# Reading a minibinder's interface with a PIN-family protein

A phenylalanine projects from a helix of the target, a putative PIN-family toxin component of a Segatella toxin-antitoxin system. Leucines and acidic side chains share the site, and the strands of a 93-residue minibinder lie across it.

Target sequence: MVYAVIDTNIFVSALITHNSNASTVRVLESLFLHRIIPLYNDDIIKEYDEVLHRAKFKLSDDQICTVIELVKQNGIDSSRFPYAGEMPDEDDRVFYEVESVN

Starting binder: SPRILAMTVRPLDEKDGRYIYLVDIKKIDKDGNEKTVQVMVFPREGDPLKWNLLAREEDKNGNVRFYVAAVKLKEGDTVKDLIEKVKEKILQQ

In silico complex, binder last:
């Protein structure tokens, strides 16, 4: 299990393409399987909100809200736990940033 | 016509008195193509009747897409009603 900030482009790629690329599929499948626990704070949520609302993506408010809720309900608010040693889960997890693969 | 061929529902974790569900669906879509869909169904924060859906859909060739949606229940609706609305939403995709 891995704690990670999911790059906004993972959600963009997943939502606007007919067939998701291998990296997008791997990240989102890992989220389905609880292999990745999303980390978020207000700045991260704000970026998701701002990017996903760009008119070119043609996403509804419900779609964008679902993405943000997915992150918040499956993830950890990192502003509450600024250090890895304070996290409720003590397994061999480390903080990563999951960047766009392209 | 679009229709459900098979479905299973499994409760996962509880959040604020409501479960997260994993729904596995095999369907025929509006184009007549068979699809396998896994749907994570989870409650909307601040709305006791609204539910979020994240779906992973795979065709027979192994091509995968994800999509998100939402469904809204009426007061008094049960988990069975939730699952029926999930089925309807997935068939619209």
């Amino acid at each position: 299990m891995v704690y990670a900030v999911i790059d906004t482009n993972i959600f963009v790629s997943a939502l606007i393409t007919h067939n998701s690329n291998a990296s997008t599929v791997r990240v989102l499948e890992s989220l389905f399987l609880h292999r990745i626990i999303p980390l978020y704070n207000d700045d991260i949520i704000k970026e998701y909100d701002e990017v996903l609302h760009r008119a070119k993506f043609k996403l509804s408010d419900d779609q964008i809200c679902t993405v943000i809720e997915l992150v918040k309900q499956n993830g950890i608010d990192s502003s509450r736990f600024p250090y890895a040693g304070e996290m409720p889960d003590e397994d061999d997890r480390v903080f990563y940033e999951v960047e766009s693969v392209n | 016509s679009p229709r459900i061929l098979a479905m299973t529902v499994r409760p996962l974790d509880e959040k604020d008195g409501r479960y997260i569900y994993l729904v596995d669906i095999k369907k025929i879509d509006k184009d007549g193509n068979e699809k396998t869909v896994q749907v994570m169904v989870f409650p909307r924060e601040g709305d006791p009747l609204k539910w979020n859906l994240l779906a992973r859909e795979e065709d027979k060739n192994g091509n995968v897409r994800f999509y998100v949606a939402a469904v809204k229940l009426k007061e008094g609706d049960t988990v069975k009603d939730l699952i029926e609305k999930v089925k309807e939403k997935i068939l619209q995709q």

All structures here are computed models, and the effects on binding are predicted from them rather than measured. Each variant is built on and compared with the baseline, the best design so far. Residues belong to the binder unless marked as the target's.

## Strand 4 and the end of strand 3

N52 hydrogen-bonds to target T66 and E69, while L53 only grazes that threonine. What does N52->I + L53->N do?

The variant is predicted to bind worse. The binder shifts, I52 meets target D62, and N53 has no lasting partner. Isoleucine's inability to form side-chain hydrogen bonds may be responsible, though neither mutation is tested alone.

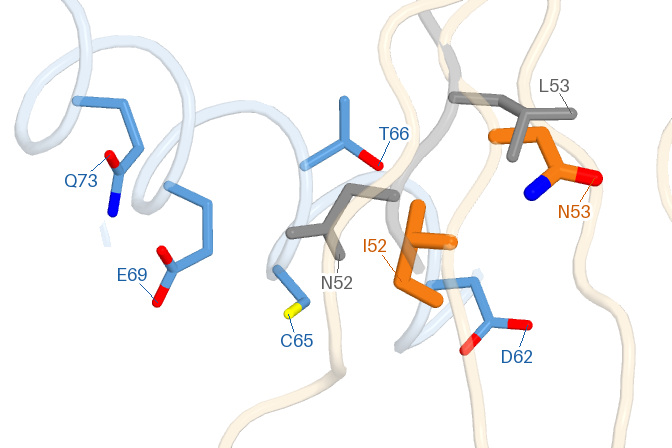
N52->I + L53->N, with old side chains in gray, new ones in orange, and target residues including D62, T66 and E69 in blue. The close-ups each come from a single predicted structure, whose polar contacts are dashed; the text follows the consensus of the predictions, so the two can differ.

How does P43->K fare, at a position whose backbone hydrogen-bonds to target Q73?

It is predicted to be neutral, and proline stays. Lysine keeps the bond, probably because a backbone contact depends little on the side chain.

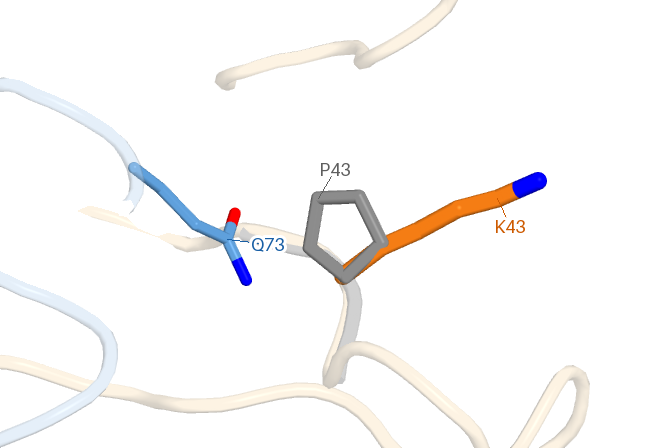
P43->K beside target Q73.

## Strands 1 and 5

M7 has no consistent contact with the target. What follows from M7->S?

This is a predicted gain, and the variant becomes the baseline. S7 finds no partner either. R44 adds a salt bridge to target E69, but the contacts do not show how serine would cause that.

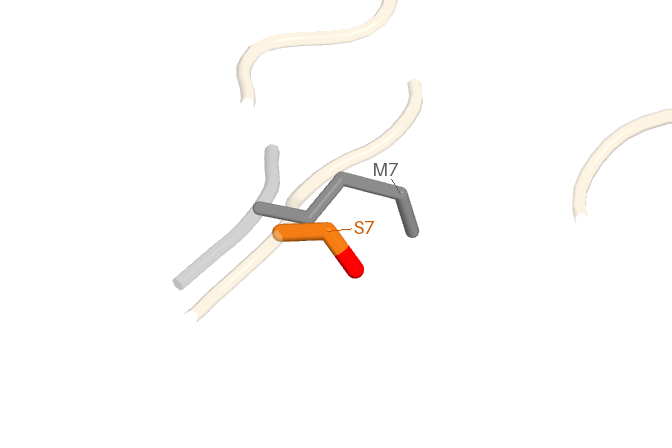
M7->S, with no target residue near enough to draw.

V64 rests against target V25. What is the effect of V64->L?

Predicted binding is about the same, so valine remains. Leucine touches the same residue, suggesting room for either aliphatic side chain.

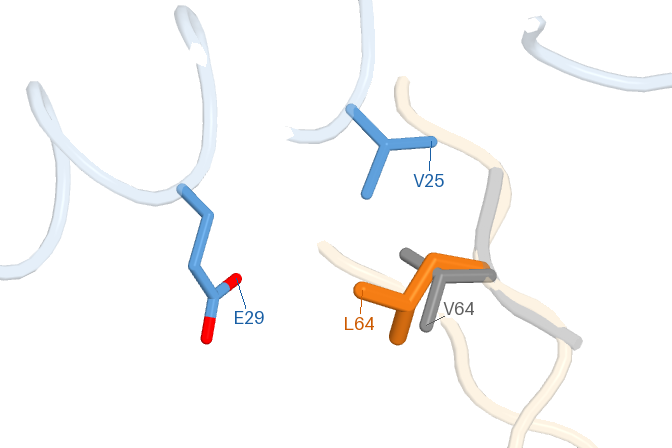
V64->L near target V25 and E29.

## Strands 3 and 4 and their connecting loop

The ring of F42 lies against target T66, E69, L70 and Q73. What happens with F42->V?

A large predicted loss results. Valine merely brushes target F32, and the binder shifts position. It is probably too small to span the helical surface that the ring covers.

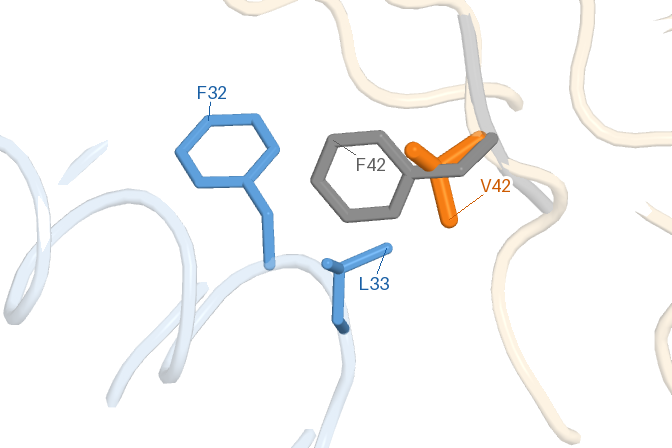
F42->V near target F32 and L33, with the old binder overlaid on the new placement.

E45 makes a backbone hydrogen bond to target E69 despite their like charges, and L54 touches target F32 and L70. How does E45->L + L54->F compare with the baseline?

It is predicted to bind far worse. No reliable arrangement of the complex emerges, so there are no contacts to explain the result or divide the blame.

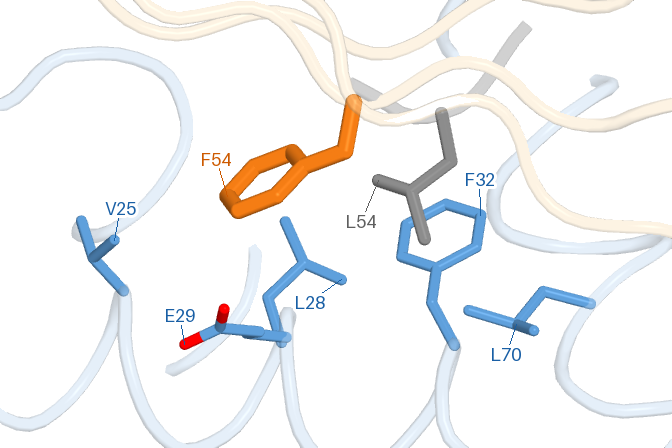
L54->F among target residues including L28, F32 and L70.

What does R56->N do, given that R56 lies against target E29 and forms a salt bridge with it?

The mutation is expected to reduce affinity sharply. N56 touches target F32 instead. Short and uncharged, it cannot replace the salt bridge, which is the likely cost.

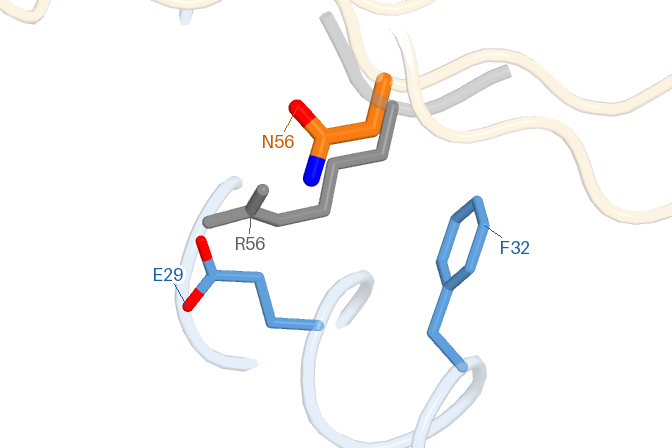
R56->N beside target E29 and F32.

R44 forms salt bridges with target D62 and E69, hydrogen-bonds to target T66 and touches target C65. With E45 also next to target E69, what comes of R44->M + E45->D?

The pair is predicted to be deleterious. M44 leans on target C65 and E69, and D45 keeps the backbone bond. Arginine's lost polar contacts may matter, but the two mutations cannot be separated.

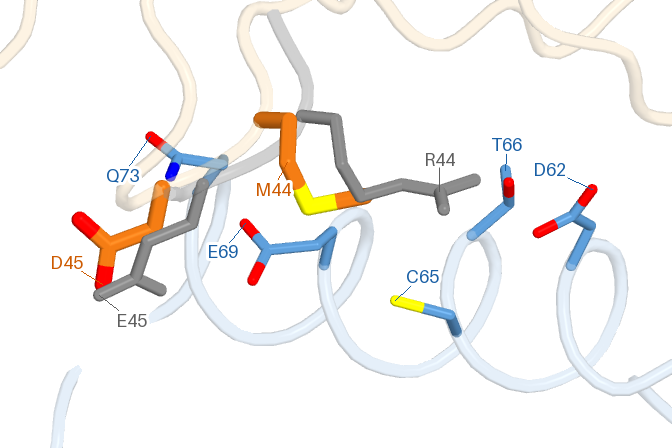
R44->M + E45->D facing target residues including D62, C65, T66 and E69.

D13 has no stable target partner, and R44 still reaches target D62, C65, T66 and E69. What about D13->G + R44->T?

This variant is predicted to bind far better and becomes the baseline. G13 makes no steady contact, and T44 touches only target E69. Elsewhere, K15 gains hydrogen bonds to the backbone of target K72 and G75, and P43 settles against target Q73, while N52 and A69 each give up a hydrogen bond. The new contacts may outweigh those lost, including arginine's salt bridges, but neither mutation can take sole credit.

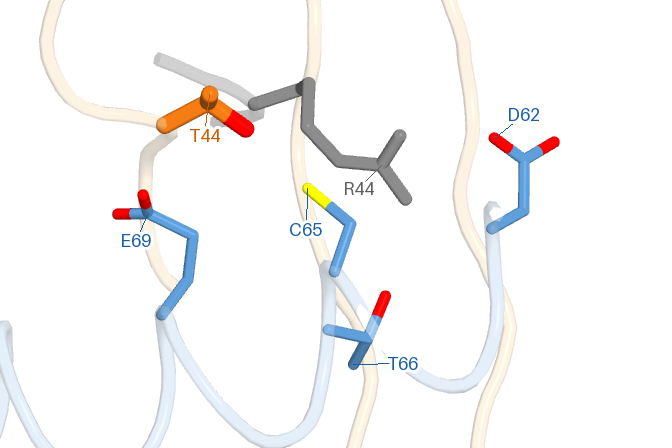
R44->T beside target D62, C65, T66 and E69.

## The end of a target helix

K15 now bonds to the backbone of target K72 and G75 and lies along target Q73. How does K15->E fare?

It is predicted to be very harmful. E15 holds no lasting contact, and P43 no longer nestles against target Q73. Backbone carbonyls at a helix end suit a positive hydrogen-bond donor, which probably explains why glutamate cannot stand in.

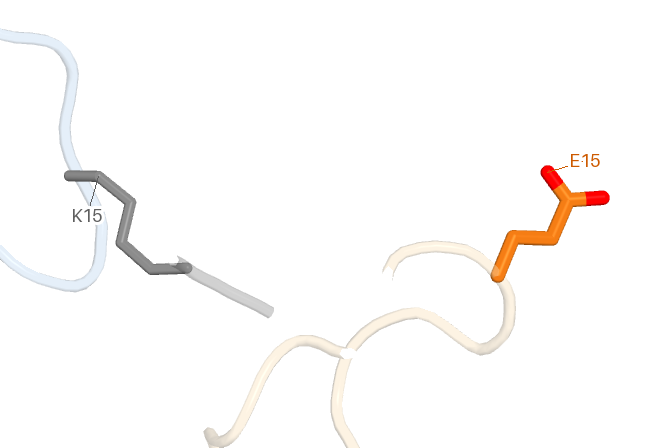
K15->E, with the old binder overlaid on the new placement and no target residue near enough to draw.

## Around target F32

M40 sits in strand 3, against target F32. What does M40->P bring?

Predicted binding is far worse. Proline still touches target F32, but L22 loses its contact there and N52 comes away from target E69. Proline lacks a backbone NH and may distort the strand, besides having less reach than methionine.

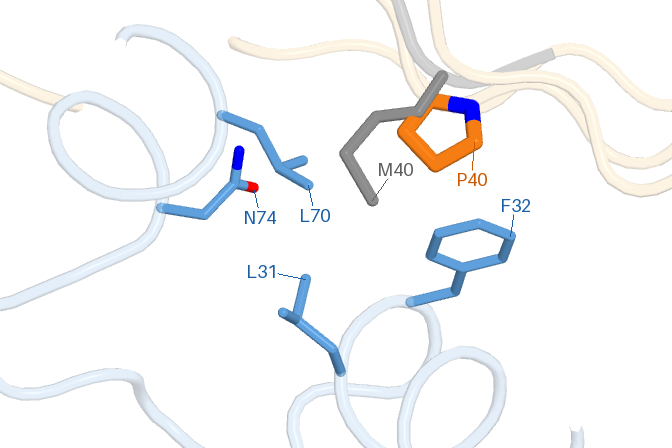
M40->P near target L31, F32, L70 and N74.

L54 contacts target F32 and L70. What does L54->F do on its own?

The result is a predicted loss. The ring keeps both partners and adds target L28, yet F42 loses contact with target T66, and P43 its close fit with target Q73. The extra bulk may push these neighbors off the surface.

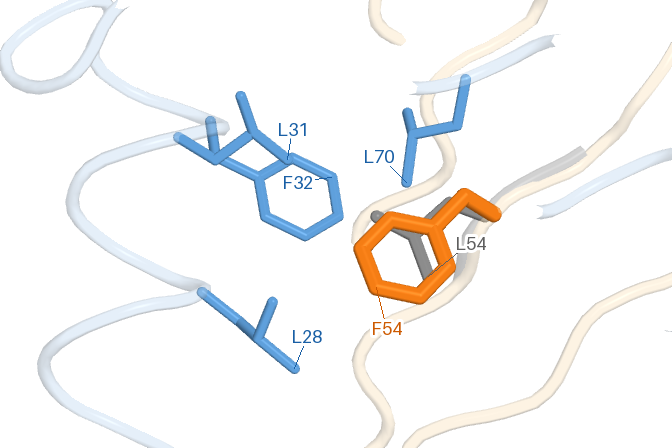
L54->F among target L28, L31, F32 and L70.

And what of L54->R, at the same spot beside target F32 and L70?

Arginine is expected to reduce affinity greatly, and the binder can no longer be placed with confidence. Burying a charge among hydrophobic residues is a plausible cause.

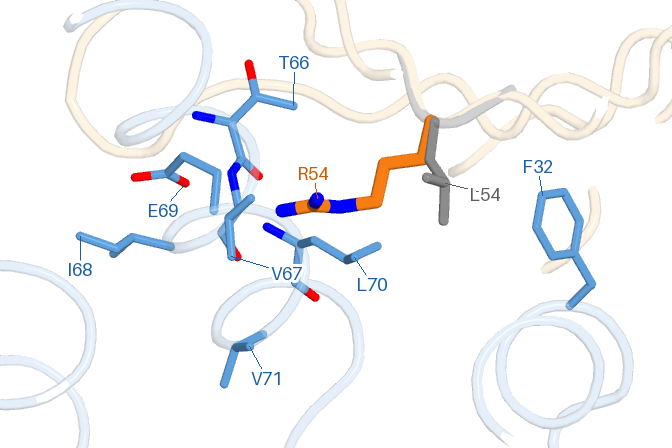
L54->R laid onto the earlier design's placement, near target residues including F32, T66 and L70.

## Strand 1 and the loop after strand 3

A6 makes no regular contact with the target. How does A6->S turn out?

It is predicted to be beneficial and joins the baseline. Serine also lacks a steady target partner, so the contacts leave this unexplained.

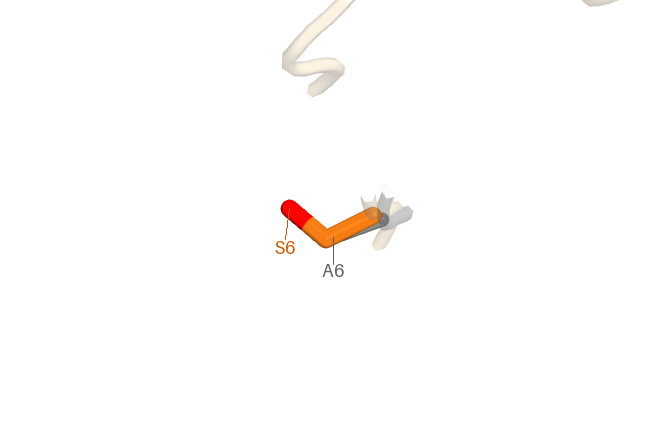
A6->S, with no target residue within drawing distance.

T44 rests on target E69. What is the effect of T44->N?

The predicted loss is large. N44 and N52 both gain hydrogen bonds to target E69, but N52 loses its bond to target T66, F42 leaves that threonine, and P43 loosens from target Q73. Threonine's compact, branched shape may hold the loop in a way that better suits its neighbors.

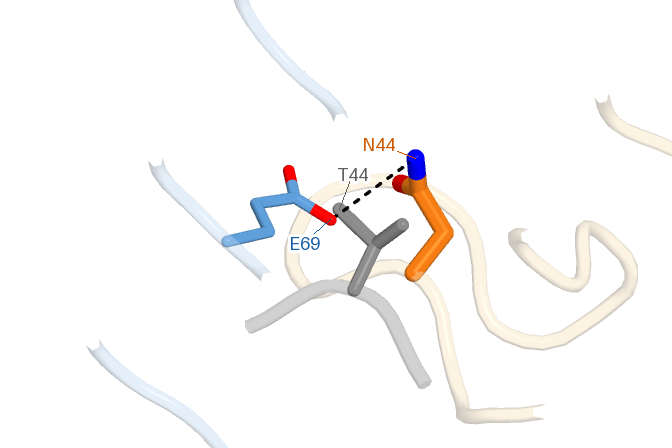
T44->N beside target E69.

## Strands 2, 4 and 5

I20 touches target Q73, while L53 just skims target T66. What results from I20->A + L53->I?

Together they are predicted to bind worse. A20 no longer reaches target Q73, P43 also loosens there, and I53 remains marginal. Shortening residue 20 seems the likelier cause, though it is not tested separately.

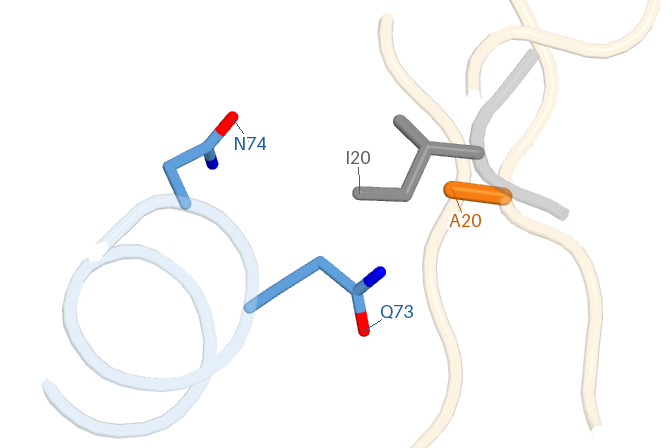
I20->A near target Q73 and N74.

F66 covers target S20, V25 and L28. How does F66->I compare?

It is predicted to be strongly deleterious. Isoleucine keeps target V25 and L28 but misses target S20, and M40 parts from target N74. The broad ring probably fills this surface more completely.

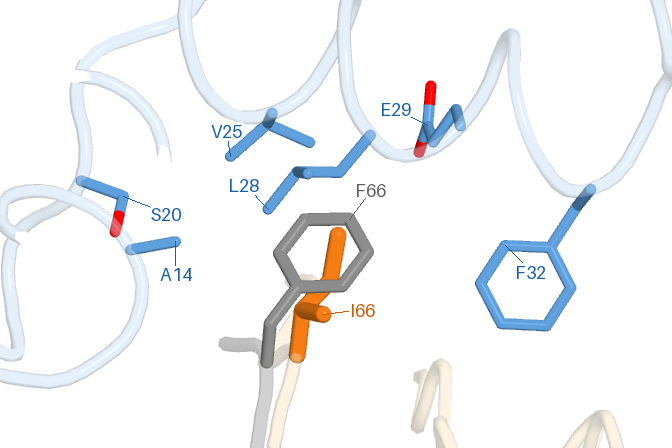
F66->I among target residues including S20, V25 and L28.

## The whole interface

The best design carries A6->S + M7->S + D13->G + R44->T and is predicted to bind far better than the start.

Final binder: SPRILSSTVRPLGEKDGRYIYLVDIKKIDKDGNEKTVQVMVFPTEGDPLKWNLLAREEDKNGNVRFYVAAVKLKEGDTVKDLIEKVKEKILQQ

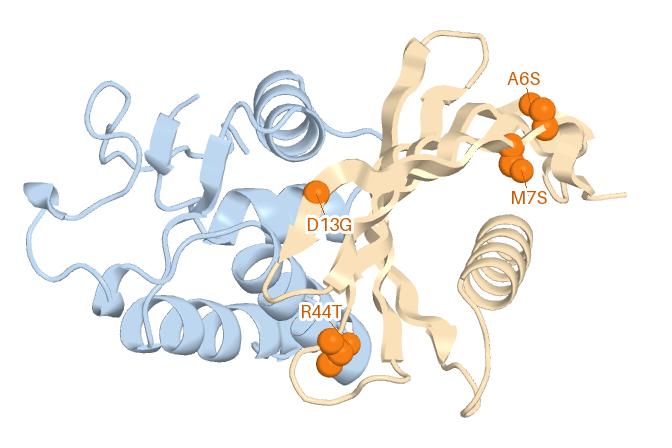
The final complex, with the target in pale blue, the binder in pale orange, and side chains that differ from the start as orange spheres.

The predictions favor a closely fitted hydrophobic center: phenylalanines at binder positions 42 and 66 against the target's helices, with M40 and L54 on target F32 and L70. Around it, they favor long positive side chains, K15 for the backbone of target K72 and G75 and R56 for target E29. Threonine is preferred at 44, and paired mutations tentatively support a hydrogen-bonding N52 and a hydrophobic I20. Serines at 6 and 7 help for reasons the contacts do not reveal, while position 43 tolerates lysine and position 64 leucine.

The models disfavor swapping either ring for a smaller aliphatic group, adding bulk or charge at 54, placing proline at 40, and removing the positive charge at 15 or 56. They also caution against an extra contact, such as those of F54 or N44, that comes at the expense of the surrounding fit.